# A Nanobody Against a Facklamia SLAP Domain-Containing Protein

The target was a SLAP domain-containing protein from Facklamia, possibly just one domain of it. The site lay mostly on beta strands, with adjoining loops, and mixed hydrophobic and charged side chains.

Target sequence: MALQLVSKRLNIKEPNDPAASFVIERLLVPDAIEQISFAFIPYQEAYVIDSFIVYDSNYNVRVDIQNICGSRKIILSRDKLASSTGTRVGPIPAGEWIVVFKLALPKPNWEWLIEYEVQAQPLITSQMSQ

Starting nanobody: QVQLVESGGGLVQAGGSLRLSCAASESSPRIKTMGWFRQAPGPEREFVATIRLSDGSTYYRNSVKGRFTISRDNAKNTVYLQMNNMKPEDTAVYYCAAGSWNIFDIPEMVDYWGQGTQVTVSS

Here is the predicted structure of the unmutated complex.
Amino acid sequence: MALQLVSKRLNIKEPNDPAASFVIERLLVPDAIEQISFAFIPYQEAYVIDSFIVYDSNYNVRVDIQNICGSRKIILSRDKLASSTGTRVGPIPAGEWIVVFKLALPKPNWEWLIEYEVQAQPLITSQMSQ
Amino acid sequence: QVQLVESGGGLVQAGGSLRLSCAASESSPRIKTMGWFRQAPGPEREFVATIRLSDGSTYYRNSVKGRFTISRDNAKNTVYLQMNNMKPEDTAVYYCAAGSWNIFDIPEMVDYWGQGTQVTVSS
Repeated sequence: MALQLVSKRLNIKEPNDPAASFVIERLLVPDAIEQISFAFIPYQEAYVIDSFIVYDSNYNVRVDIQNICGSRKIILSRDKLASSTGTRVGPIPAGEWIVVFKLALPKPNWEWLIEYEVQAQPLITSQMSQ
Repeated sequence: QVQLVESGGGLVQAGGSLRLSCAASESSPRIKTMGWFRQAPGPEREFVATIRLSDGSTYYRNSVKGRFTISRDNAKNTVYLQMNNMKPEDTAVYYCAAGSWNIFDIPEMVDYWGQGTQVTVSS
């Protein structure tokens, strides 16, 4: 049964400072996770997200995907065959992960609404031998 | 195992109405959202509408807003698509869809598919 780690609507506003084109979100990952899935659904047609980067709790880059235009689903799994392009396969450490959205160049009067969800698939019978 | 069974497809005149039903064989924590896609001749299933089962929130493809209404009956594990003022471009095989995301509008987010029901709109 998947765990919902994040479910929020991001309201991305026009920044006055180009250096403030990043949105940073914390993600608390529990122990014993098989995979993490990220989903984005923009309610507006405009292209918004220049890149999407995720750092795990050991500060390793686990996701680095660019030019997200439209709805997207990204799977980071311990299993390479289940993992999406642009992810780094490997162990899924518990703790605080960092999610970074690098926004596209701002446009006048823009207001962006994006659904952002993160689900984790636990190990179903994790550590049965323990 | 969740199975989705569509019904209510058929032939309708332009400007007419049809109502599709989709029953899920069981309630499941993996099913938070149900909805409809359609496929005309071509490679892709096209999003039509979704409804979140917990609160009834709905989302529509722009070309069907105001004409189509998705609704739910959680006691029966069933969702409905009321299609009004139908146009020839609505002709397609309609597929019921279900999944664990709060909304979905691309096939990659769908966990369960029905077998499809043909809808034909004659001019």

Residues are numbered sequentially along each chain, not by an antibody scheme. Every structure and outcome here is a model's prediction, and none was measured. Each variant was compared with the parent sequence, meaning the best design up to that point.

## CDR3 and its neighbor CDR1

The first variant changed the binder's Ser28 to Asn, Arg30 to Ser, Asn102 to Pro and Ile103 to Arg. The two CDR1 residues had no stable target contact. In CDR3, Asn102 hydrogen-bonded to the target's Ser7 and Glu117, and Ile103 lay against its Ile41, Tyr43 and Glu115. This binder was predicted to engage the target less tightly than the parent, and it had no reliable docking position. Proline cannot donate a backbone hydrogen bond, which may have mattered beside Glu117, but no mutation was isolated.

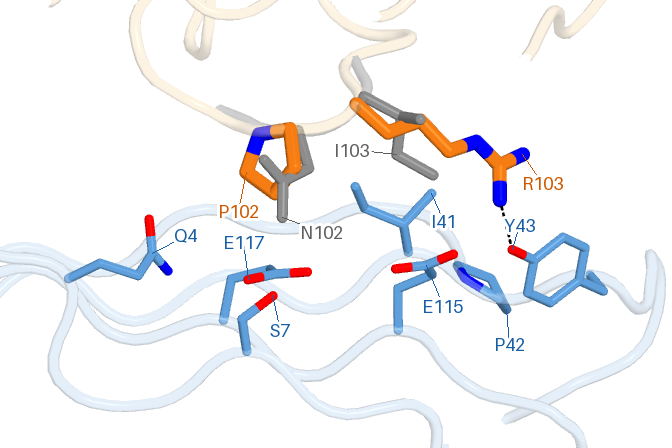
Ile103 to Arg and Asn102 to Pro near the target's Ser7, Ile41, Tyr43 and Glu117, with old side chains gray, new ones orange and target residues blue. Throughout, dashed lines are the polar contacts of just the one model drawn; the discussion ignores those that don't recur across predictions.

Next came Asp105 to Glu and Ile106 to Asp in CDR3. Asp105 touched the target's Ile41 and hydrogen-bonded to Ser71, while Ile106 rested on Ser71 and Arg72. The predicted effect on binding was strongly negative, leaving the binder's placement uncertain. A possible attraction to Arg72 apparently could not compensate for removing a hydrophobic side chain and lengthening its neighbor.

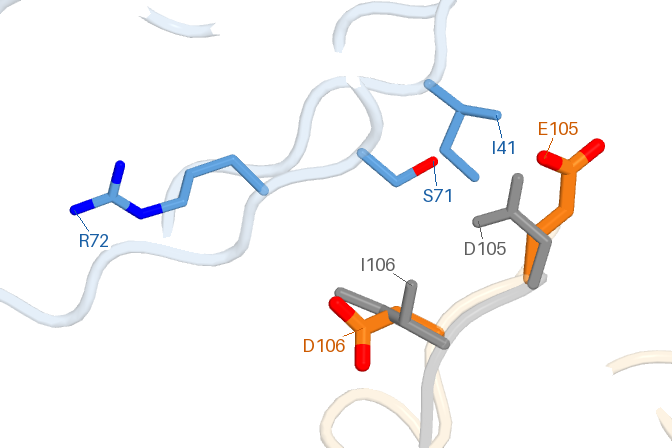
Ile106 to Asp and Asp105 to Glu, overlaid on the parent's pose beside the target's Ile41, Ser71 and Arg72.

Another variant paired Ser28 to Asn, away from the contacts, with Asn102 to Arg, at the binder's link to target Ser7 and Glu117. The pair was predicted to make a poorer binder, with no dependable pose. Arginine might seem a natural partner for glutamate, but it may have been too bulky to replace a compact amide here.

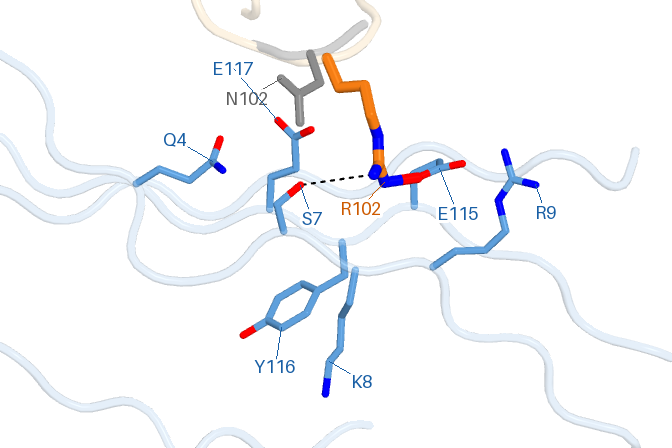
Asn102 to Arg near the target's Ser7, Arg9, Glu115 and Glu117.

## CDR3 along the target's strands

Ser100 to Arg was combined with Glu108 to Gln. The binder's Ser100 hydrogen-bonded to target Gln119 through both backbone and side chain, and Glu108 made a backbone hydrogen bond with target Lys73. The variant was predicted to engage far less tightly, and could not be placed reliably. Arginine may have crowded Gln119, or the lost negative charge may have mattered near Lys73.

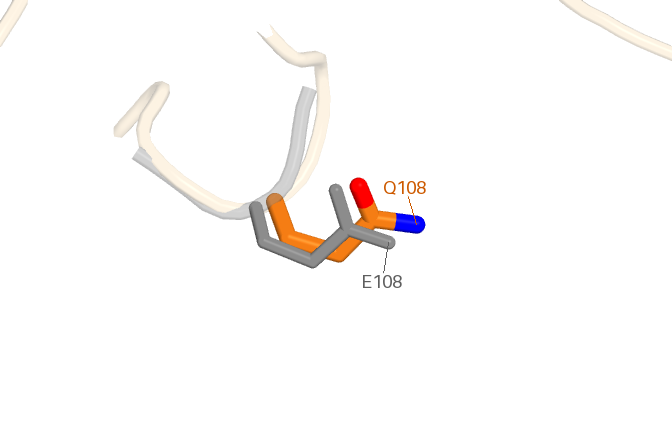
Glu108 to Gln, overlaid on the parent's pose, with no target residue near enough to draw.

Glu108 to Gln was then tried with Ile106 to Leu, altering the binder residues that met target Ser71, Arg72 and Lys73. The computed effect on binding was negative, and the pose was uncertain. Both mutations were conservative, which suggested that isoleucine's branching, glutamate's charge or both were important.

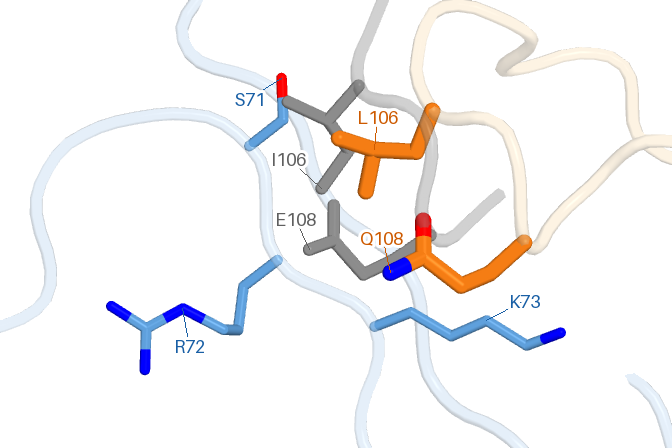
Ile106 to Leu and Glu108 to Gln beside the target's Ser71, Arg72 and Lys73.

The following variant changed Ile103 to Ala and Ile106 to His. These binder isoleucines covered the target's Ile41, Tyr43 and Glu115, and its Ser71 and Arg72, respectively. The result was predicted to be a much poorer binder, without a settled position. Alanine probably reached too little of the surface, and histidine offered a flat, polar ring in place of a branched hydrocarbon.

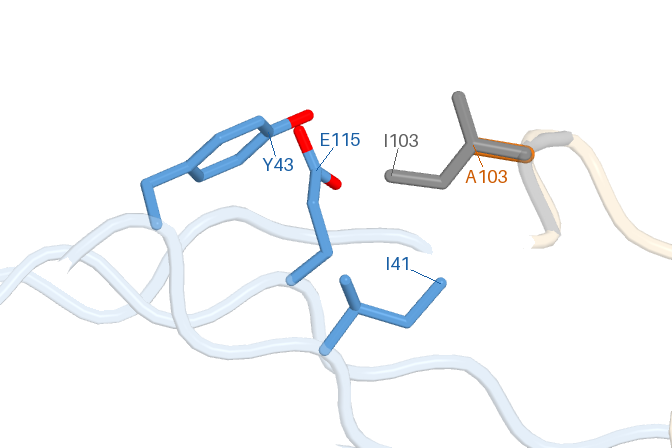
Ile103 to Ala, overlaid on the parent's pose near the target's Ile41, Tyr43 and Glu115.

Met109 to Gln was tested alone, at a CDR3 residue that leaned on target Ile41. This binder was predicted to engage far less tightly, and no trustworthy complex emerged. Glutamine is close to methionine in size, so the likely problem was a polar amide against a hydrophobic surface.

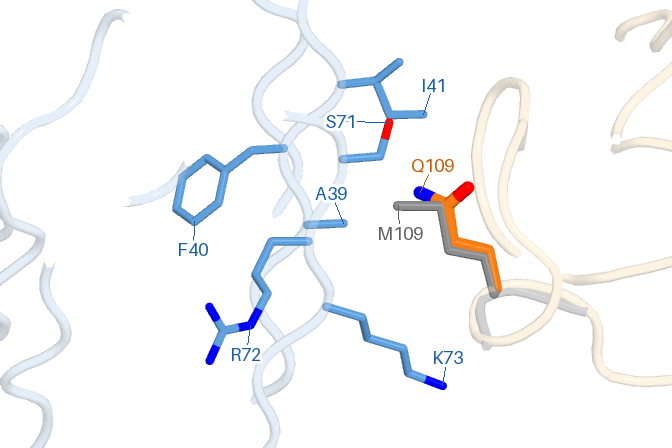
Met109 to Gln, overlaid on the parent's pose among the target's Ala39, Ile41, Arg72 and Lys73.

Asp105 to Gly, also alone, removed the binder side chain beside target Ile41 and Ser71. Its predicted effect was strongly negative, again without a reliable pose. Aspartate probably helped hold the loop in place through its hydrogen bond to Ser71, whereas glycine would add flexibility. The starting design remained the parent.

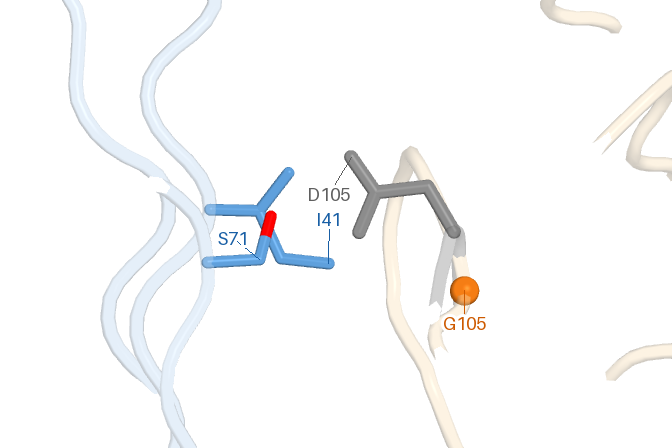
Asp105 to Gly, overlaid on the parent's pose beside the target's Ile41 and Ser71.

## CDR1 and the surface around Ile41

Arg30 to Ser altered a CDR1 residue with no lasting target contact. It was predicted to yield a better binder and was carried forward. Serine made no stable contact either, so the contacts did not explain the gain.

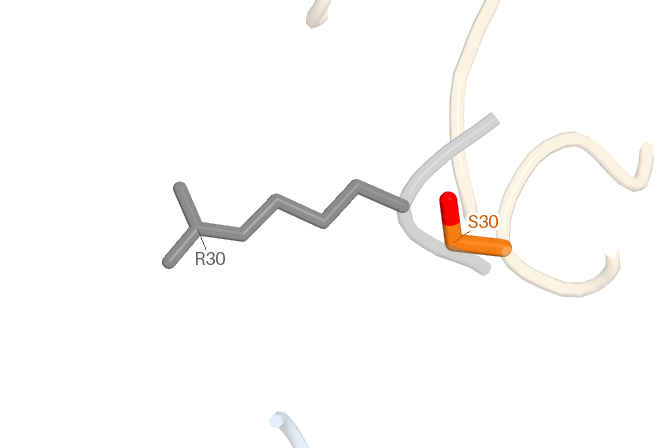
Arg30 to Ser, with no target residue close enough to show.

Ile103 to Arg was then joined by Met109 to Leu. In this parent, Ile103 touched the target's Ile41 and Glu115, and Met109 touched Ala39 and Ile41. The variant was predicted to engage more tightly and became the parent. Arg103 lay along target Ile41 and Tyr43 and hydrogen-bonded to the backbone of Pro42. Leu109 met Ile41 and Lys73, while the binder's Asp105 lost touch with Ile41. Both new side chains plausibly kept Ile41 covered, though their contributions were not separated. Arg103 had also appeared in the first variant, whose loss may therefore have come from Pro102.

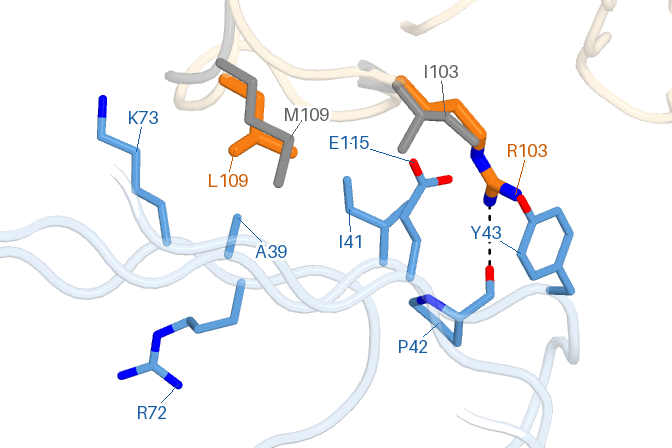
Ile103 to Arg and Met109 to Leu near the target's Ala39, Ile41, Pro42, Tyr43 and Lys73.

## CDR2 and the edges of the site

Ser28 to Asn in CDR1 was paired with Ser57 to Arg in CDR2; neither serine had a steady partner on the target. The predicted effect was about neutral, and the parent was kept. Asn28 stayed free, and Arg57 came near the like-charged target Arg9, so neither appeared to add a useful interaction.

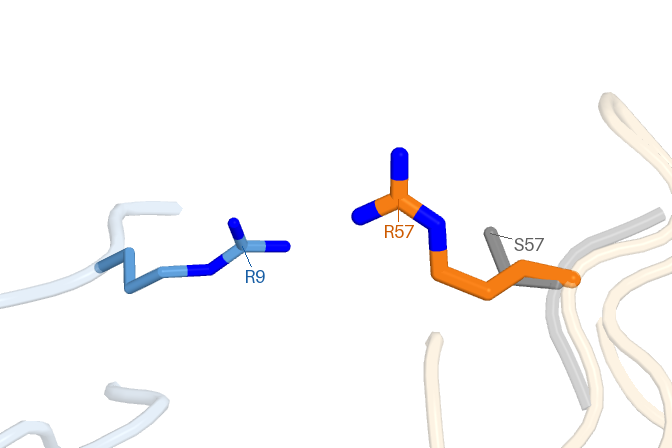
Ser57 to Arg near the target's Arg9.

Tyr59 to Leu came with Leu109 to Phe. CDR2's Tyr59 only grazed target Tyr43, while Leu109 contacted Ile41 and Lys73. Predicted binding was essentially unchanged, so neither mutation was retained. Leu59 brushed Ile41, and Phe109 spread across Ala39, Ile41, Arg72 and Lys73. The binder's Trp101 also gained contact with Lys73, and Arg103 with Glu115. Position 109 seemed to tolerate a larger hydrophobic group, but broader contact brought no net gain in this pair.

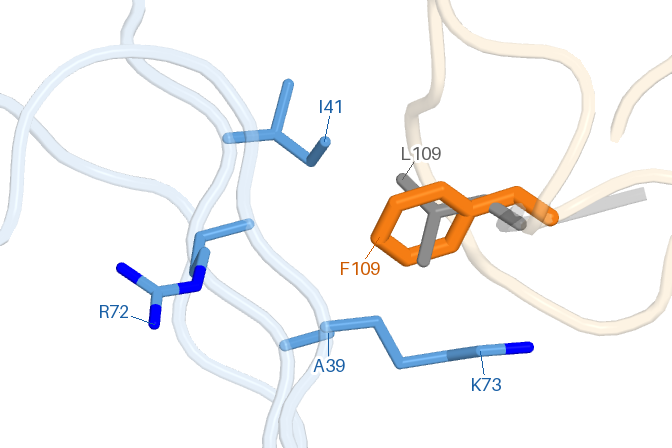
Leu109 to Phe against the target's Ala39, Ile41, Arg72 and Lys73.

## The loops facing Glu115, Glu117 and Gln119

One variant combined Met34 to Arg in CDR1, Ser57 to Arg in CDR2, and Gly99 to Ser and Asn102 to Gln in CDR3. Only Asn102 had steady contacts, with target Ser7 and Glu117. This binder was predicted to engage more tightly, and all four mutations were carried forward. Gln102 kept the backbone hydrogen bond with Glu117 and bonded to Gln4 instead of Ser7, while the other new residues made no stable target contact. Target Glu115 gained a hydrogen bond from the binder's Tyr59 and a salt bridge with Arg103. These polar links may explain the improvement, but no single mutation could be credited.

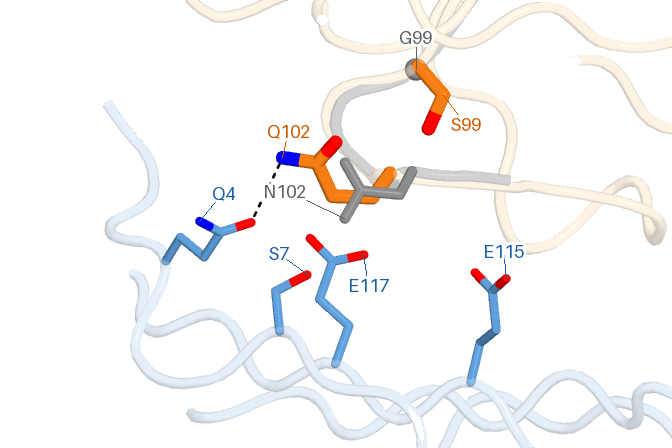
Asn102 to Gln and Gly99 to Ser near the target's Gln4, Ser7, Glu115 and Glu117.

Arg52 to Ala, Arg103 to Lys, Asp105 to Glu and Ile106 to Asn were made together. CDR2's Arg52 only skimmed target Glu115, whereas Arg103 formed a salt bridge with it and touched Ile41. Asp105 and Ile106 held target Ser71, with Ile106 also meeting Arg72. The predicted effect was strongly negative, with no credible pose. Keeping the charges at 103 and 105 was not enough, perhaps because their geometry changed or because Ile106 was lost.

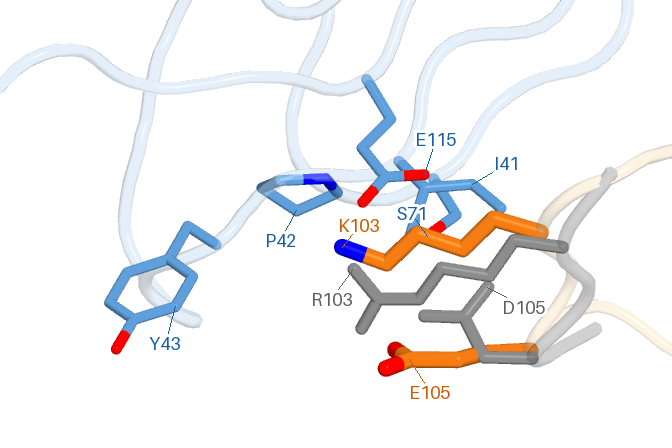
Arg103 to Lys and Asp105 to Glu, overlaid on the parent's pose near the target's Ile41, Ser71 and Glu115.

Ser100 to Ala was paired with Trp101 to Lys. The binder's Ser100 hydrogen-bonded to target Gln119, and Trp101 lay across Ser37, Ala39, Glu117, Val118 and Gln119. The variant was predicted to be a much poorer binder and had no reliable placement. Alanine lacks serine's hydroxyl, and a slender lysine probably could not replace the broad indole ring.

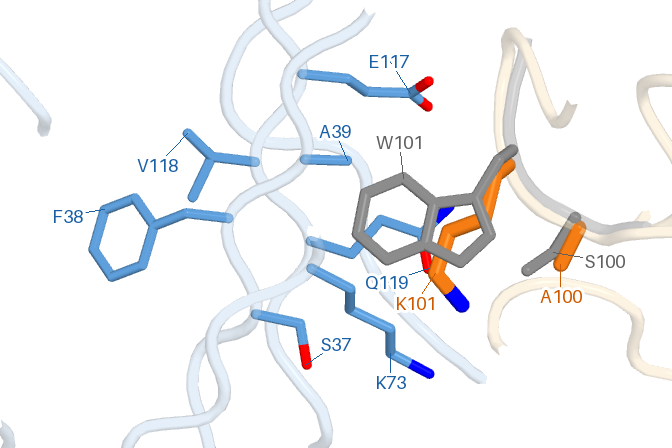
Trp101 to Lys and Ser100 to Ala, overlaid on the parent's pose near the target's Ser37, Ala39, Glu117 and Gln119.

## The whole interface

The best design carried Arg30 to Ser, Met34 to Arg, Ser57 to Arg, Gly99 to Ser, Asn102 to Gln, Ile103 to Arg and Met109 to Leu. It was predicted to bind far better than the starting nanobody, with a confidently modelled interface.

Final sequence: QVQLVESGGGLVQAGGSLRLSCAASESSPSIKTRGWFRQAPGPEREFVATIRLSDGRTYYRNSVKGRFTISRDNAKNTVYLQMNNMKPEDTAVYYCAASSWQRFDIPELVDYWGQGTQVTVSS

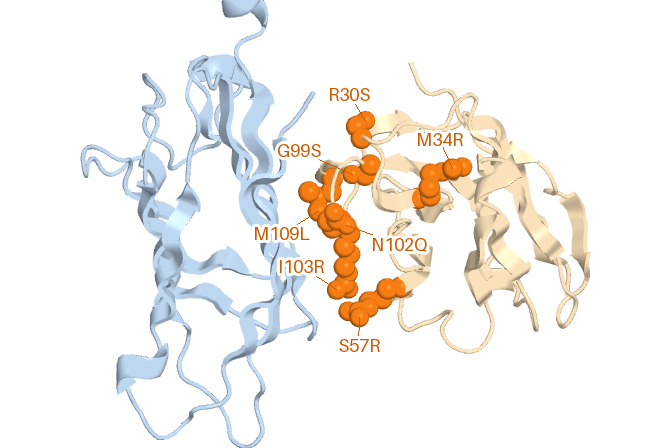
The final complex, with the target pale blue, the binder pale orange and side chains that differ from the start as orange spheres.

The predictions favored an interface carried by CDR3: a small hydroxyl at binder position 100 for target Gln119, a broad aromatic at 101 over Ala39 and its neighbors, and an amide at 102 beside Glu117. They also favored Arg103 between target Ile41 and Glu115, Asp105 and Ile106 at Ser71 and Arg72, Glu108 beside Lys73, and a hydrophobic residue at 109 against Ile41. At the margins, the binder's Tyr59 and framework Asn62 hydrogen-bonded to target Glu115 and Glu45.

The clearest changes to avoid, each predicted in isolation, were polar glutamine at 109 and glycine at 105. Evidence from combined mutations also argued against proline or arginine at 102, alanine at 103, and replacing Ser100, Trp101, Ile106 or Glu108.